The target is a protein containing a DUF4442 domain, and the binder is a nanobody, numbered sequentially along its chain.

Target sequence: MSNKSSVLTAWRIVKKLPFGHWLFTKIVCFKAPYFGSMKPYILNLKAGHCSARVKNRRRVHNHIGTIHAIAQCNLAELCAGVMVDSTVPVKTHRWIPKGMTVQYLAKVDTDVTAIAEIDLPHQWLDKEDLVVPVKLYNTRNELVFTADITMYITAKK

Starting nanobody: QVQLVESGGGLVQAGGSLRLSCAASGSISRFFSMGWYRQAPGKQRELVAVIVVDGSTRYADSVEGRSTISSDNAKNTVYLQLSSLKPEDTAVYYCNAGGLGPDEPGELSEYWGQGTQVTVSS

This is the structural model for those sequences.
Amino acid sequence: MSNKSSVLTAWRIVKKLPFGHWLFTKIVCFKAPYFGSMKPYILNLKAGHCSARVKNRRRVHNHIGTIHAIAQCNLAELCAGVMVDSTVPVKTHRWIPKGMTVQYLAKVDTDVTAIAEIDLPHQWLDKEDLVVPVKLYNTRNELVFTADITMYITAKK
Amino acid sequence: QVQLVESGGGLVQAGGSLRLSCAASGSISRFFSMGWYRQAPGKQRELVAVIVVDGSTRYADSVEGRSTISSDNAKNTVYLQLSSLKPEDTAVYYCNAGGLGPDEPGELSEYWGQGTQVTVSS
Repeated sequence: MSNKSSVLTAWRIVKKLPFGHWLFTKIVCFKAPYFGSMKPYILNLKAGHCSARVKNRRRVHNHIGTIHAIAQCNLAELCAGVMVDSTVPVKTHRWIPKGMTVQYLAKVDTDVTAIAEIDLPHQWLDKEDLVVPVKLYNTRNELVFTADITMYITAKK
Repeated sequence: QVQLVESGGGLVQAGGSLRLSCAASGSISRFFSMGWYRQAPGKQRELVAVIVVDGSTRYADSVEGRSTISSDNAKNTVYLQLSSLKPEDTAVYYCNAGGLGPDEPGELSEYWGQGTQVTVSS
């Protein structure tokens, strides 16, 4: 087994470098290429918290020039996945996404910021469904999208 | 295990150009990023340019428009072309590589060269 640190440890090291947030985001999108399609930018990461942004540009637009519903889902999944991977004790537990319920609250005609958060400390069970709430905000700080992403957490054997 | 060796530094007149090379002792495809830093006497080391494995690049404001970073994977070499050189570009230039394995999230290895001196005279 690798004795290497978690995603959070990589963030702490890489963010100290010039362009560190950009570099870290590139690493995430290299490992999970579909997330790169929206050119995200991870703003902050700590145990129980991840924030990330997508710019309002043609690559993420629907036919009327606002941010596509699925691009919003993609950003929410990225934000929740990075948060969970940095928060779940990956030496003892694994996680996979199980489901997602979303609400589209407004058209998104600006850049958008996603925030994924859970309360800590958390007692990690051998099996559990962890619901990760994700909220997306426009540049006027108005809530435009919510997601509840269910992660299936299991203990490693 | 990987060694980085810089070359191409030297004395140059203001307005001139230099091409710095960083040769790696192993394949550079294992690195997610490679870049150049510089340190002038009495100053902190600063990033000059970075290239990522997908070809993306970023430049410090002080050299943007006057520098180009590129890679040649067959030669395991990264280049920094500097033009319109100014006396304030005088520094030791260091090659840097960051290796983060695609299958090992959170694993970080960082490598530095010993540096090459660039001196720009007025």

The site spans the target's N-terminal segment, a loop bearing Leu17 and Phe19, and a helical stretch from Trp22 to Lys31 that mixes hydrophobic residues with lysines. All structures and outcomes here are computed, not measured. Each mutant is built on the baseline, the best design so far.

Problem: The starting nanobody has no reliable pose, so its CDR3 residues Pro105 and Gly106 have no assignable contacts. Is P105F+G106S predicted to enhance affinity, reduce it, or be neutral?

Solution: It is predicted to enhance it, and becomes the baseline. Phe105 lies against target Val7, Ile27 and Val28, while Ser106 grazes target Ser6. The ring may supply a hydrophobic anchor, though neither substitution is tested alone.

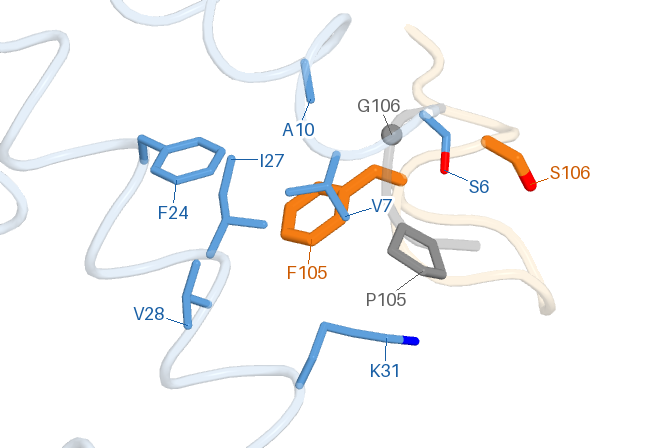
P105F+G106S near target Val7, Ile27 and Val28, with old side chains gray, new ones orange and target residues blue. Each close-up shows one of several predicted models, with close polar atoms joined by dashes; some don't hold up in repeat predictions, and the text doesn't count them.

Problem: Gly98 in CDR3 makes no consistent target contact. Does G98Y undermine the baseline's predicted binding?

Solution: No, it builds on it greatly and is carried forward. Tyr98 meets target Leu17 and Leu23, probably covering hydrophobic surface that glycine cannot reach. Binder Leu108 also picks up target Ile13.

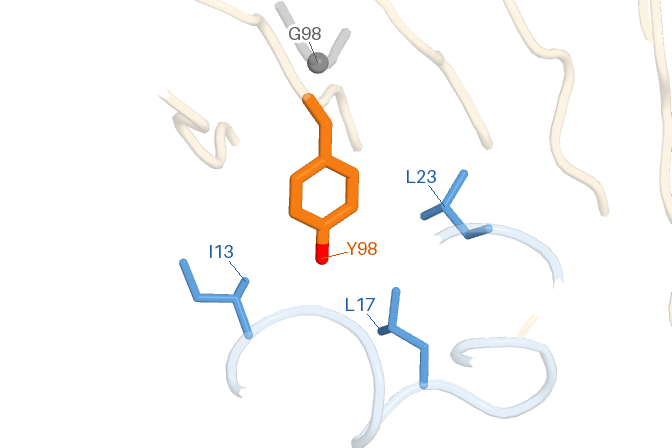
G98Y with target Ile13, Leu17 and Leu23.

Problem: Phe32 in CDR1 rests against target Leu23, Lys26, Ile27 and Phe30. If I introduce F32S, does predicted binding go down?

Solution: Yes, it drops sharply. Ser32 keeps only target Ile27 and Phe30, and binder Tyr98 trades target Leu17 and Leu23 for Ile27. In this setting, the ring seems to support the surrounding packing.

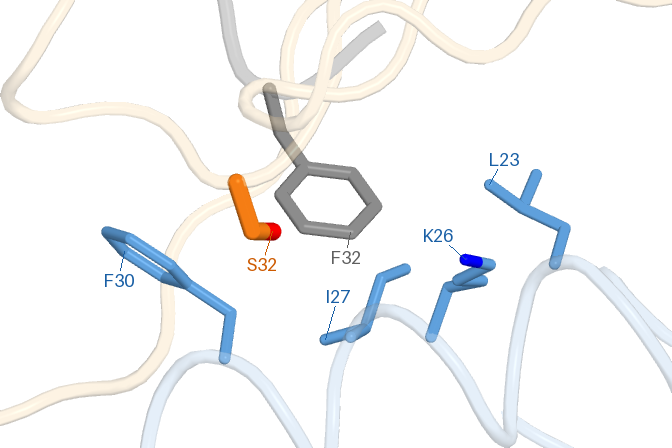
F32S with target Leu23, Lys26, Ile27 and Phe30.

Problem: Leu100 in CDR3 contacts target Phe30. How would you classify the predicted effect of L100I on affinity?

Solution: Neutral, so the baseline stays. Ile100 touches target Ile27 and Lys31 instead, apparently an even exchange between similar hydrophobic side chains.

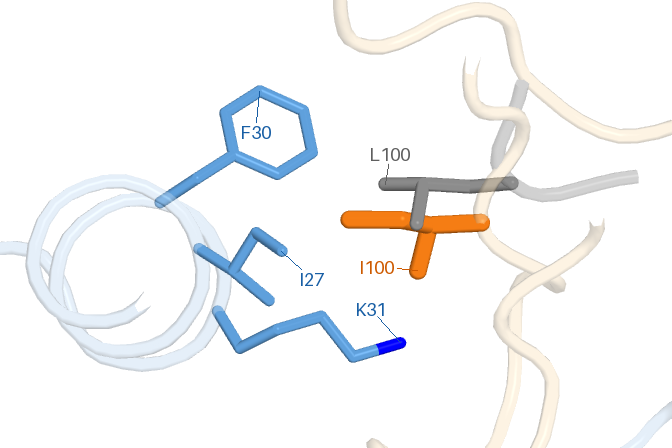
L100I with target Ile27, Phe30 and Lys31.

Problem: Binder Arg30 brushes target Phe30, and binder Phe105 contacts target Lys31. In CDR2, Ser56 touches target Trp22 and hydrogen-bonds to Lys26, while Arg58 lies along target Phe19 and Trp22. Does R30F+S56W+R58S+F105Y weaken predicted binding?

Solution: Yes, severely, and no reliable pose remains. Crowding at 56 or losing arginine's long side chain could disrupt the fit around target Trp22, but the cause is not isolated.

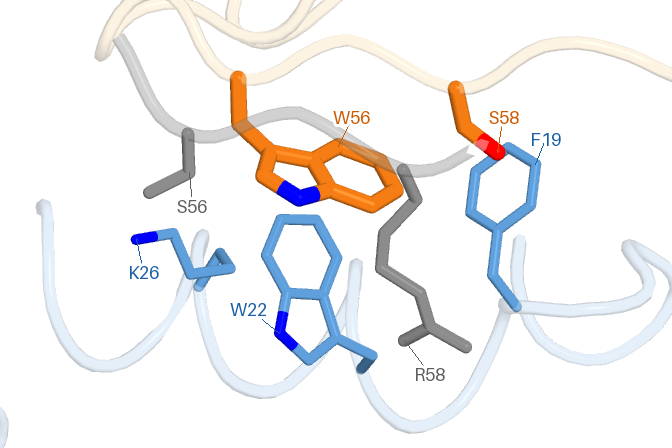
S56W and R58S with target Phe19, Trp22 and Lys26.

Problem: Binder Val53 contacts target Phe30, binder Ser106 skims target Ser5 and Lys31, and binder Gly101 and Ser109 have no stable partners. With V53S+G101S+S106L+S109T, does predicted binding fall?

Solution: No, it holds steady, and the baseline stays. Leu106 nestles among target Val7, Phe24, Ile27, Val28 and Lys31, and Ser101 forms a backbone hydrogen bond with target Lys31. Looser contact at 53 and binder Tyr98's loss of target Leu17 may offset these gains.

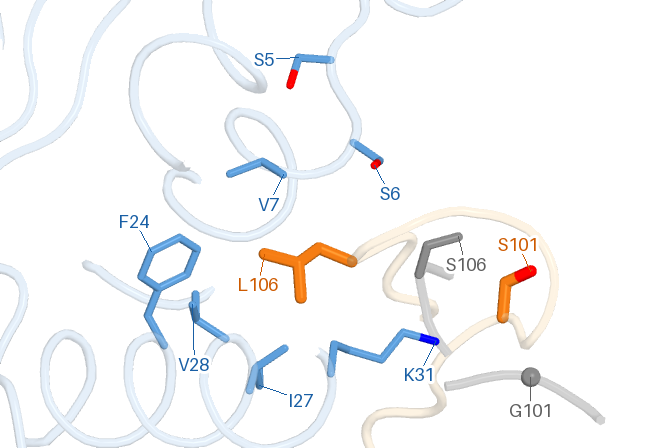
S106L and G101S with target Val7, Phe24, Ile27, Val28 and Lys31.

Problem: Binder Val52 touches target Trp22, as does binder Arg58, which also reaches target Phe19. Binder Glu107 grazes target Lys4, and binder Leu108 sits against target Ala10 and Ile13. Is V52D+R58M+E107N+L108E predicted to be affinity-enhancing, affinity-reducing or neutral?

Solution: Strongly affinity-reducing, with no dependable pose. Two hydrophobic contact residues become acidic, and the cost of burying those charges is a plausible cause.

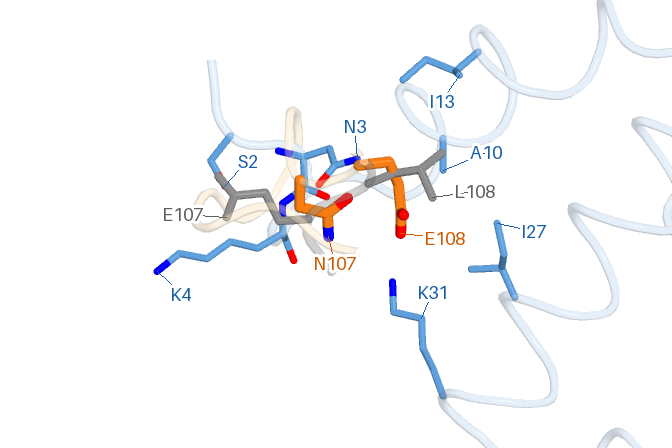
L108E and E107N laid onto the earlier pose, near target Lys4, Ala10 and Ile13.

Problem: Ser33 in CDR1 lightly touches target Leu23, and binder Gly101 has no regular contact. Does S33A+G101S undercut what the baseline does well?

Solution: No, predicted binding improves, and this mutant becomes the baseline. Ala33 keeps the light touch, and Ser101 makes a backbone hydrogen bond with target Lys31. The pair may settle the loops, but their shares cannot be separated.

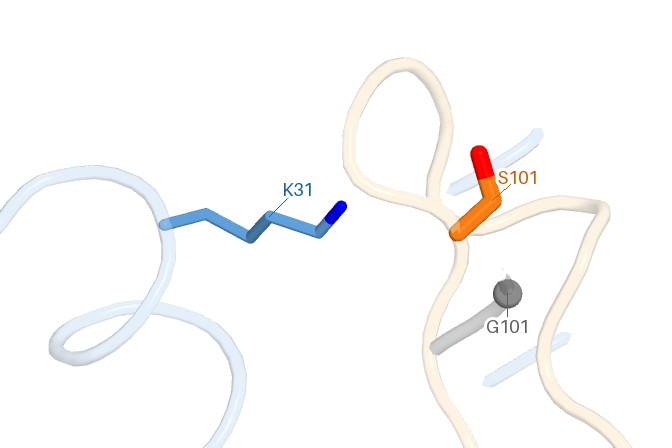
G101S with target Lys31, the old binder laid onto the new pose.

Problem: Binder Val53 meets target Phe30, binder Ser106 brushes target Ser6, and binder Asp103 and Ser109 lack steady contacts. If I make V53S+D103E+S106L+S109T, is binding expected to drop?

Solution: No, it stays about level, and the baseline stands. Leu106 again reaches the patch around target Val7 and Ile27, Ser53 loosens from target Phe30, and Glu103 and Thr109 find no partners. Extra packing does not guarantee a gain.

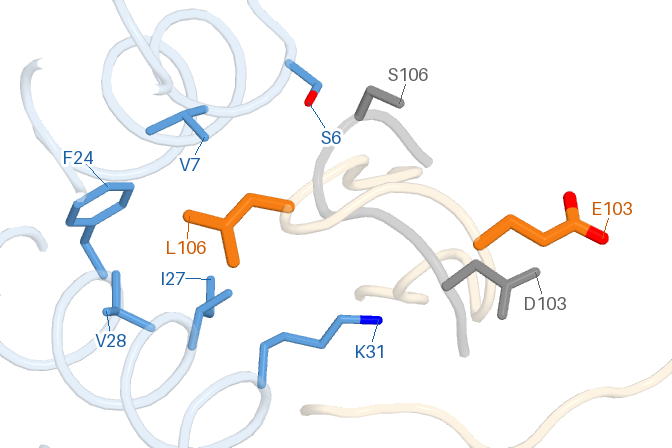
S106L and D103E near target Val7, Phe24 and Ile27, the old binder laid onto the new pose.

Problem: Binder Asp54 forms a salt bridge with target Lys26, and binder Ser56 hydrogen-bonds to that lysine and touches target Trp22. Binder Tyr59 skims target Phe19, while binder Arg30 has no firm contact. How does R30S+D54S+S56N+Y59E affect predicted affinity?

Solution: It greatly reduces it. Asn56 preserves the hydrogen bond, but Ser54 loses the salt bridge, a likely contributor. Binder Tyr98 and Leu108 also lose target Leu23 and Ile27, respectively.

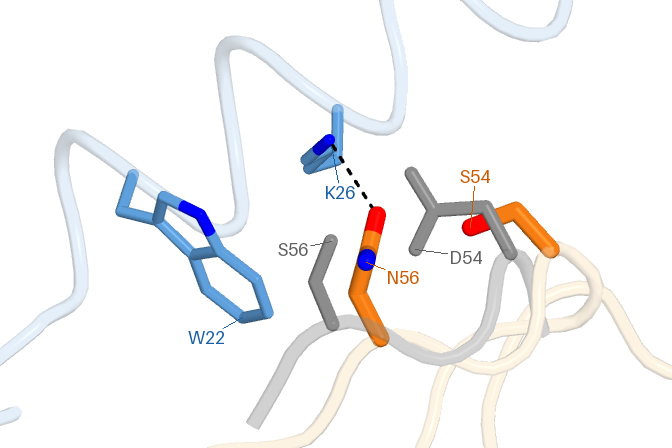
S56N and D54S with target Trp22 and Lys26.

Problem: Binder Ser101 has its backbone hydrogen bond with target Lys31. Binder Val53 contacts target Phe30, binder Ser106 grazes target Ser6, and binder Ser109 has no partner. Does V53S+S101G+S106L+S109T undermine predicted binding?

Solution: No, it keeps pace without replacing the baseline. Gly101 retains the hydrogen bond, which therefore does not need serine. Leu106 again adds packing as Ser53 loosens.

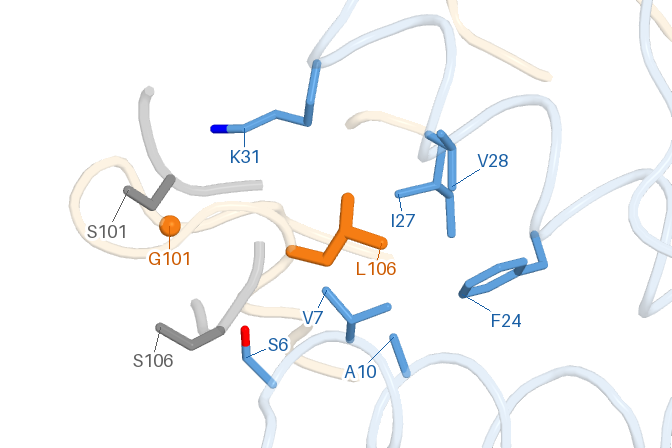
S106L and S101G near target Val7, Ile27 and Lys31, the old binder laid onto the new pose.

Problem: Binder Leu100 now lies against target Ile27, Phe30 and Lys31, and binder Val53 against target Phe30. Does predicted binding go down with V53A+L100G?

Solution: Yes, it drops. Ala53 still reaches target Phe30, but Gly100 only brushes target Lys31, and binder Leu108 loses target Ile13 and Ile27. Removing leucine's hydrophobic bulk is the likelier cause.

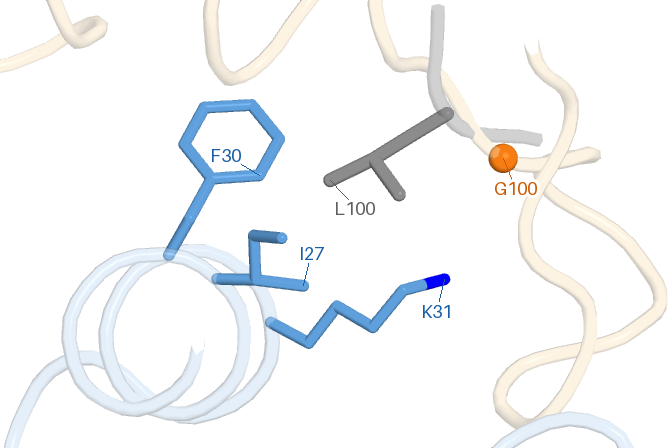
L100G with target Ile27, Phe30 and Lys31.

Problem: Binder Leu108 contacts target Ala10, Ile13 and Ile27. Binder Asp54 pairs with target Lys26, binder Ser101 bonds to target Lys31, and binder Arg30 is unengaged. Is R30F+D54E+S101V+L108W predicted to enhance affinity, reduce it, or be neutral?

Solution: It is predicted to reduce it markedly. Glu54 keeps the salt bridge and binder Phe30 meets target Phe30, but Val101 loses the hydrogen bond and Trp108 loses target Ile13. The bulkier residues may fit CDR3 poorly.

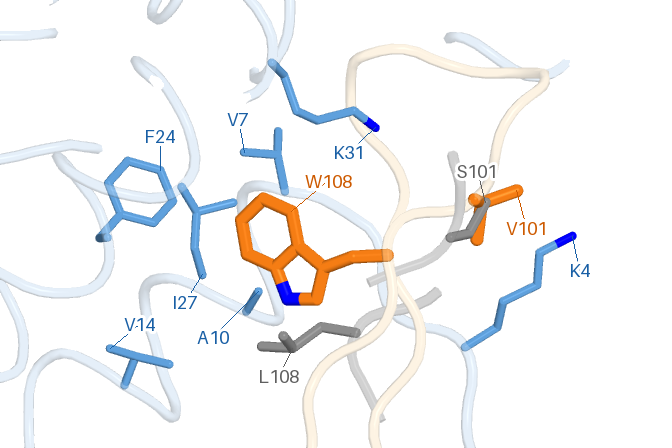
L108W and S101V near target Ala10, Ile27 and Lys31.

Problem: Binder Phe32 rests on target Leu23, Lys26, Ile27 and Phe30, with binder Val53 also on that phenylalanine. Binder Ser106 skims target Ser6, and binder Ser109 has no consistent contact. Does F32S+V53S+S106G+S109T undermine the baseline's predicted binding?

Solution: No, it builds on it and becomes the baseline. The pose shifts: Gly106 makes backbone hydrogen bonds with target Val7 and Asp85, and Thr109 meets target Lys4. Ser32 and Ser53 both touch target Phe30. F32S was costly alone, so the new arrangement, perhaps permitted by glycine's flexibility, seems to change what that position needs.

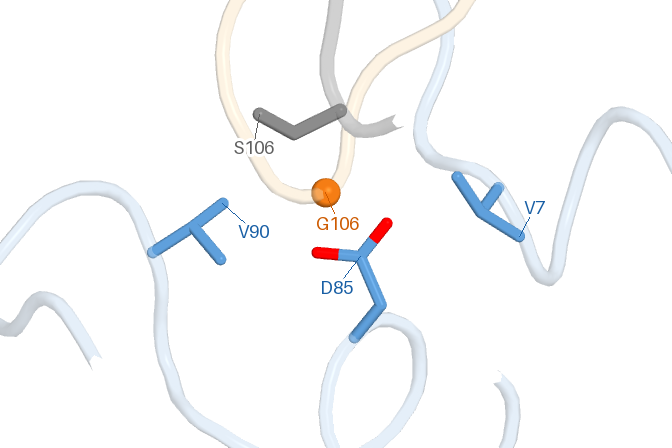
S106G with target Val7, Asp85 and Val90, the old binder laid onto the new pose.

Problem: Binder Val52 sits against target Trp22 and Lys26, while binder Asp103 has no steady partner. If I introduce V52I+D103W, does predicted binding decline?

Solution: Yes, steeply, leaving no credible pose. Isoleucine may crowd a snug spot, or tryptophan may reshape CDR3; nothing here distinguishes the two.

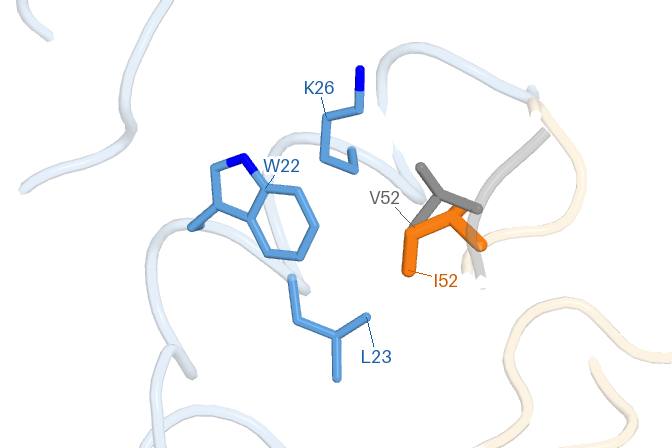
V52I with target Trp22, Leu23 and Lys26.

The best design overall is the F32S+V53S+S106G+S109T mutant, predicted to bind far better than the start, with a confidently modelled interface. It also carries S33A, G98Y, G101S and P105F, while position 106 is back to glycine.

Final nanobody: QVQLVESGGGLVQAGGSLRLSCAASGSISRFSAMGWYRQAPGKQRELVAVIVSDGSTRYADSVEGRSTISSDNAKNTVYLQLSSLKPEDTAVYYCNAYGLSPDEFGELTEYWGQGTQVTVSS

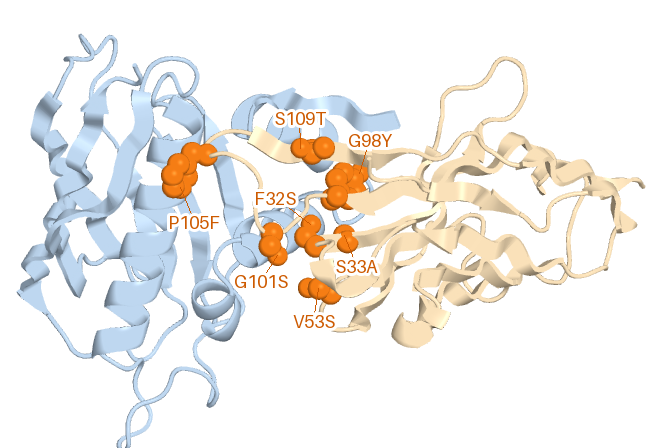
The final complex, target pale blue and binder pale orange, with side chains that differ from the start as orange spheres.

The predictions favor hydrophobic cover for the target's helical face and neighboring loop: binder Tyr98 and Leu108 against target Ile27, Val50 and Leu47 against target Phe19, and Val52 and Arg58's long side chain against target Trp22. They also favor an acidic residue at binder position 54 facing target Lys26, and leucine or isoleucine at binder position 100. In the final pose, small serines at binder positions 32 and 53 suffice beside target Phe30. Binder Gly106, Leu108, Glu110 and Trp112 pair backbone to backbone with target Val7, Ser5, Asn3 and Met1, like neighboring strands.

The predictions argue against removing binder Phe32's ring on its own. With less certainty, since these substitutions came in groups, they disfavor acidic or larger residues at binder positions 52 and 108, replacing Arg58, losing the charge at 54, and glycine at 100.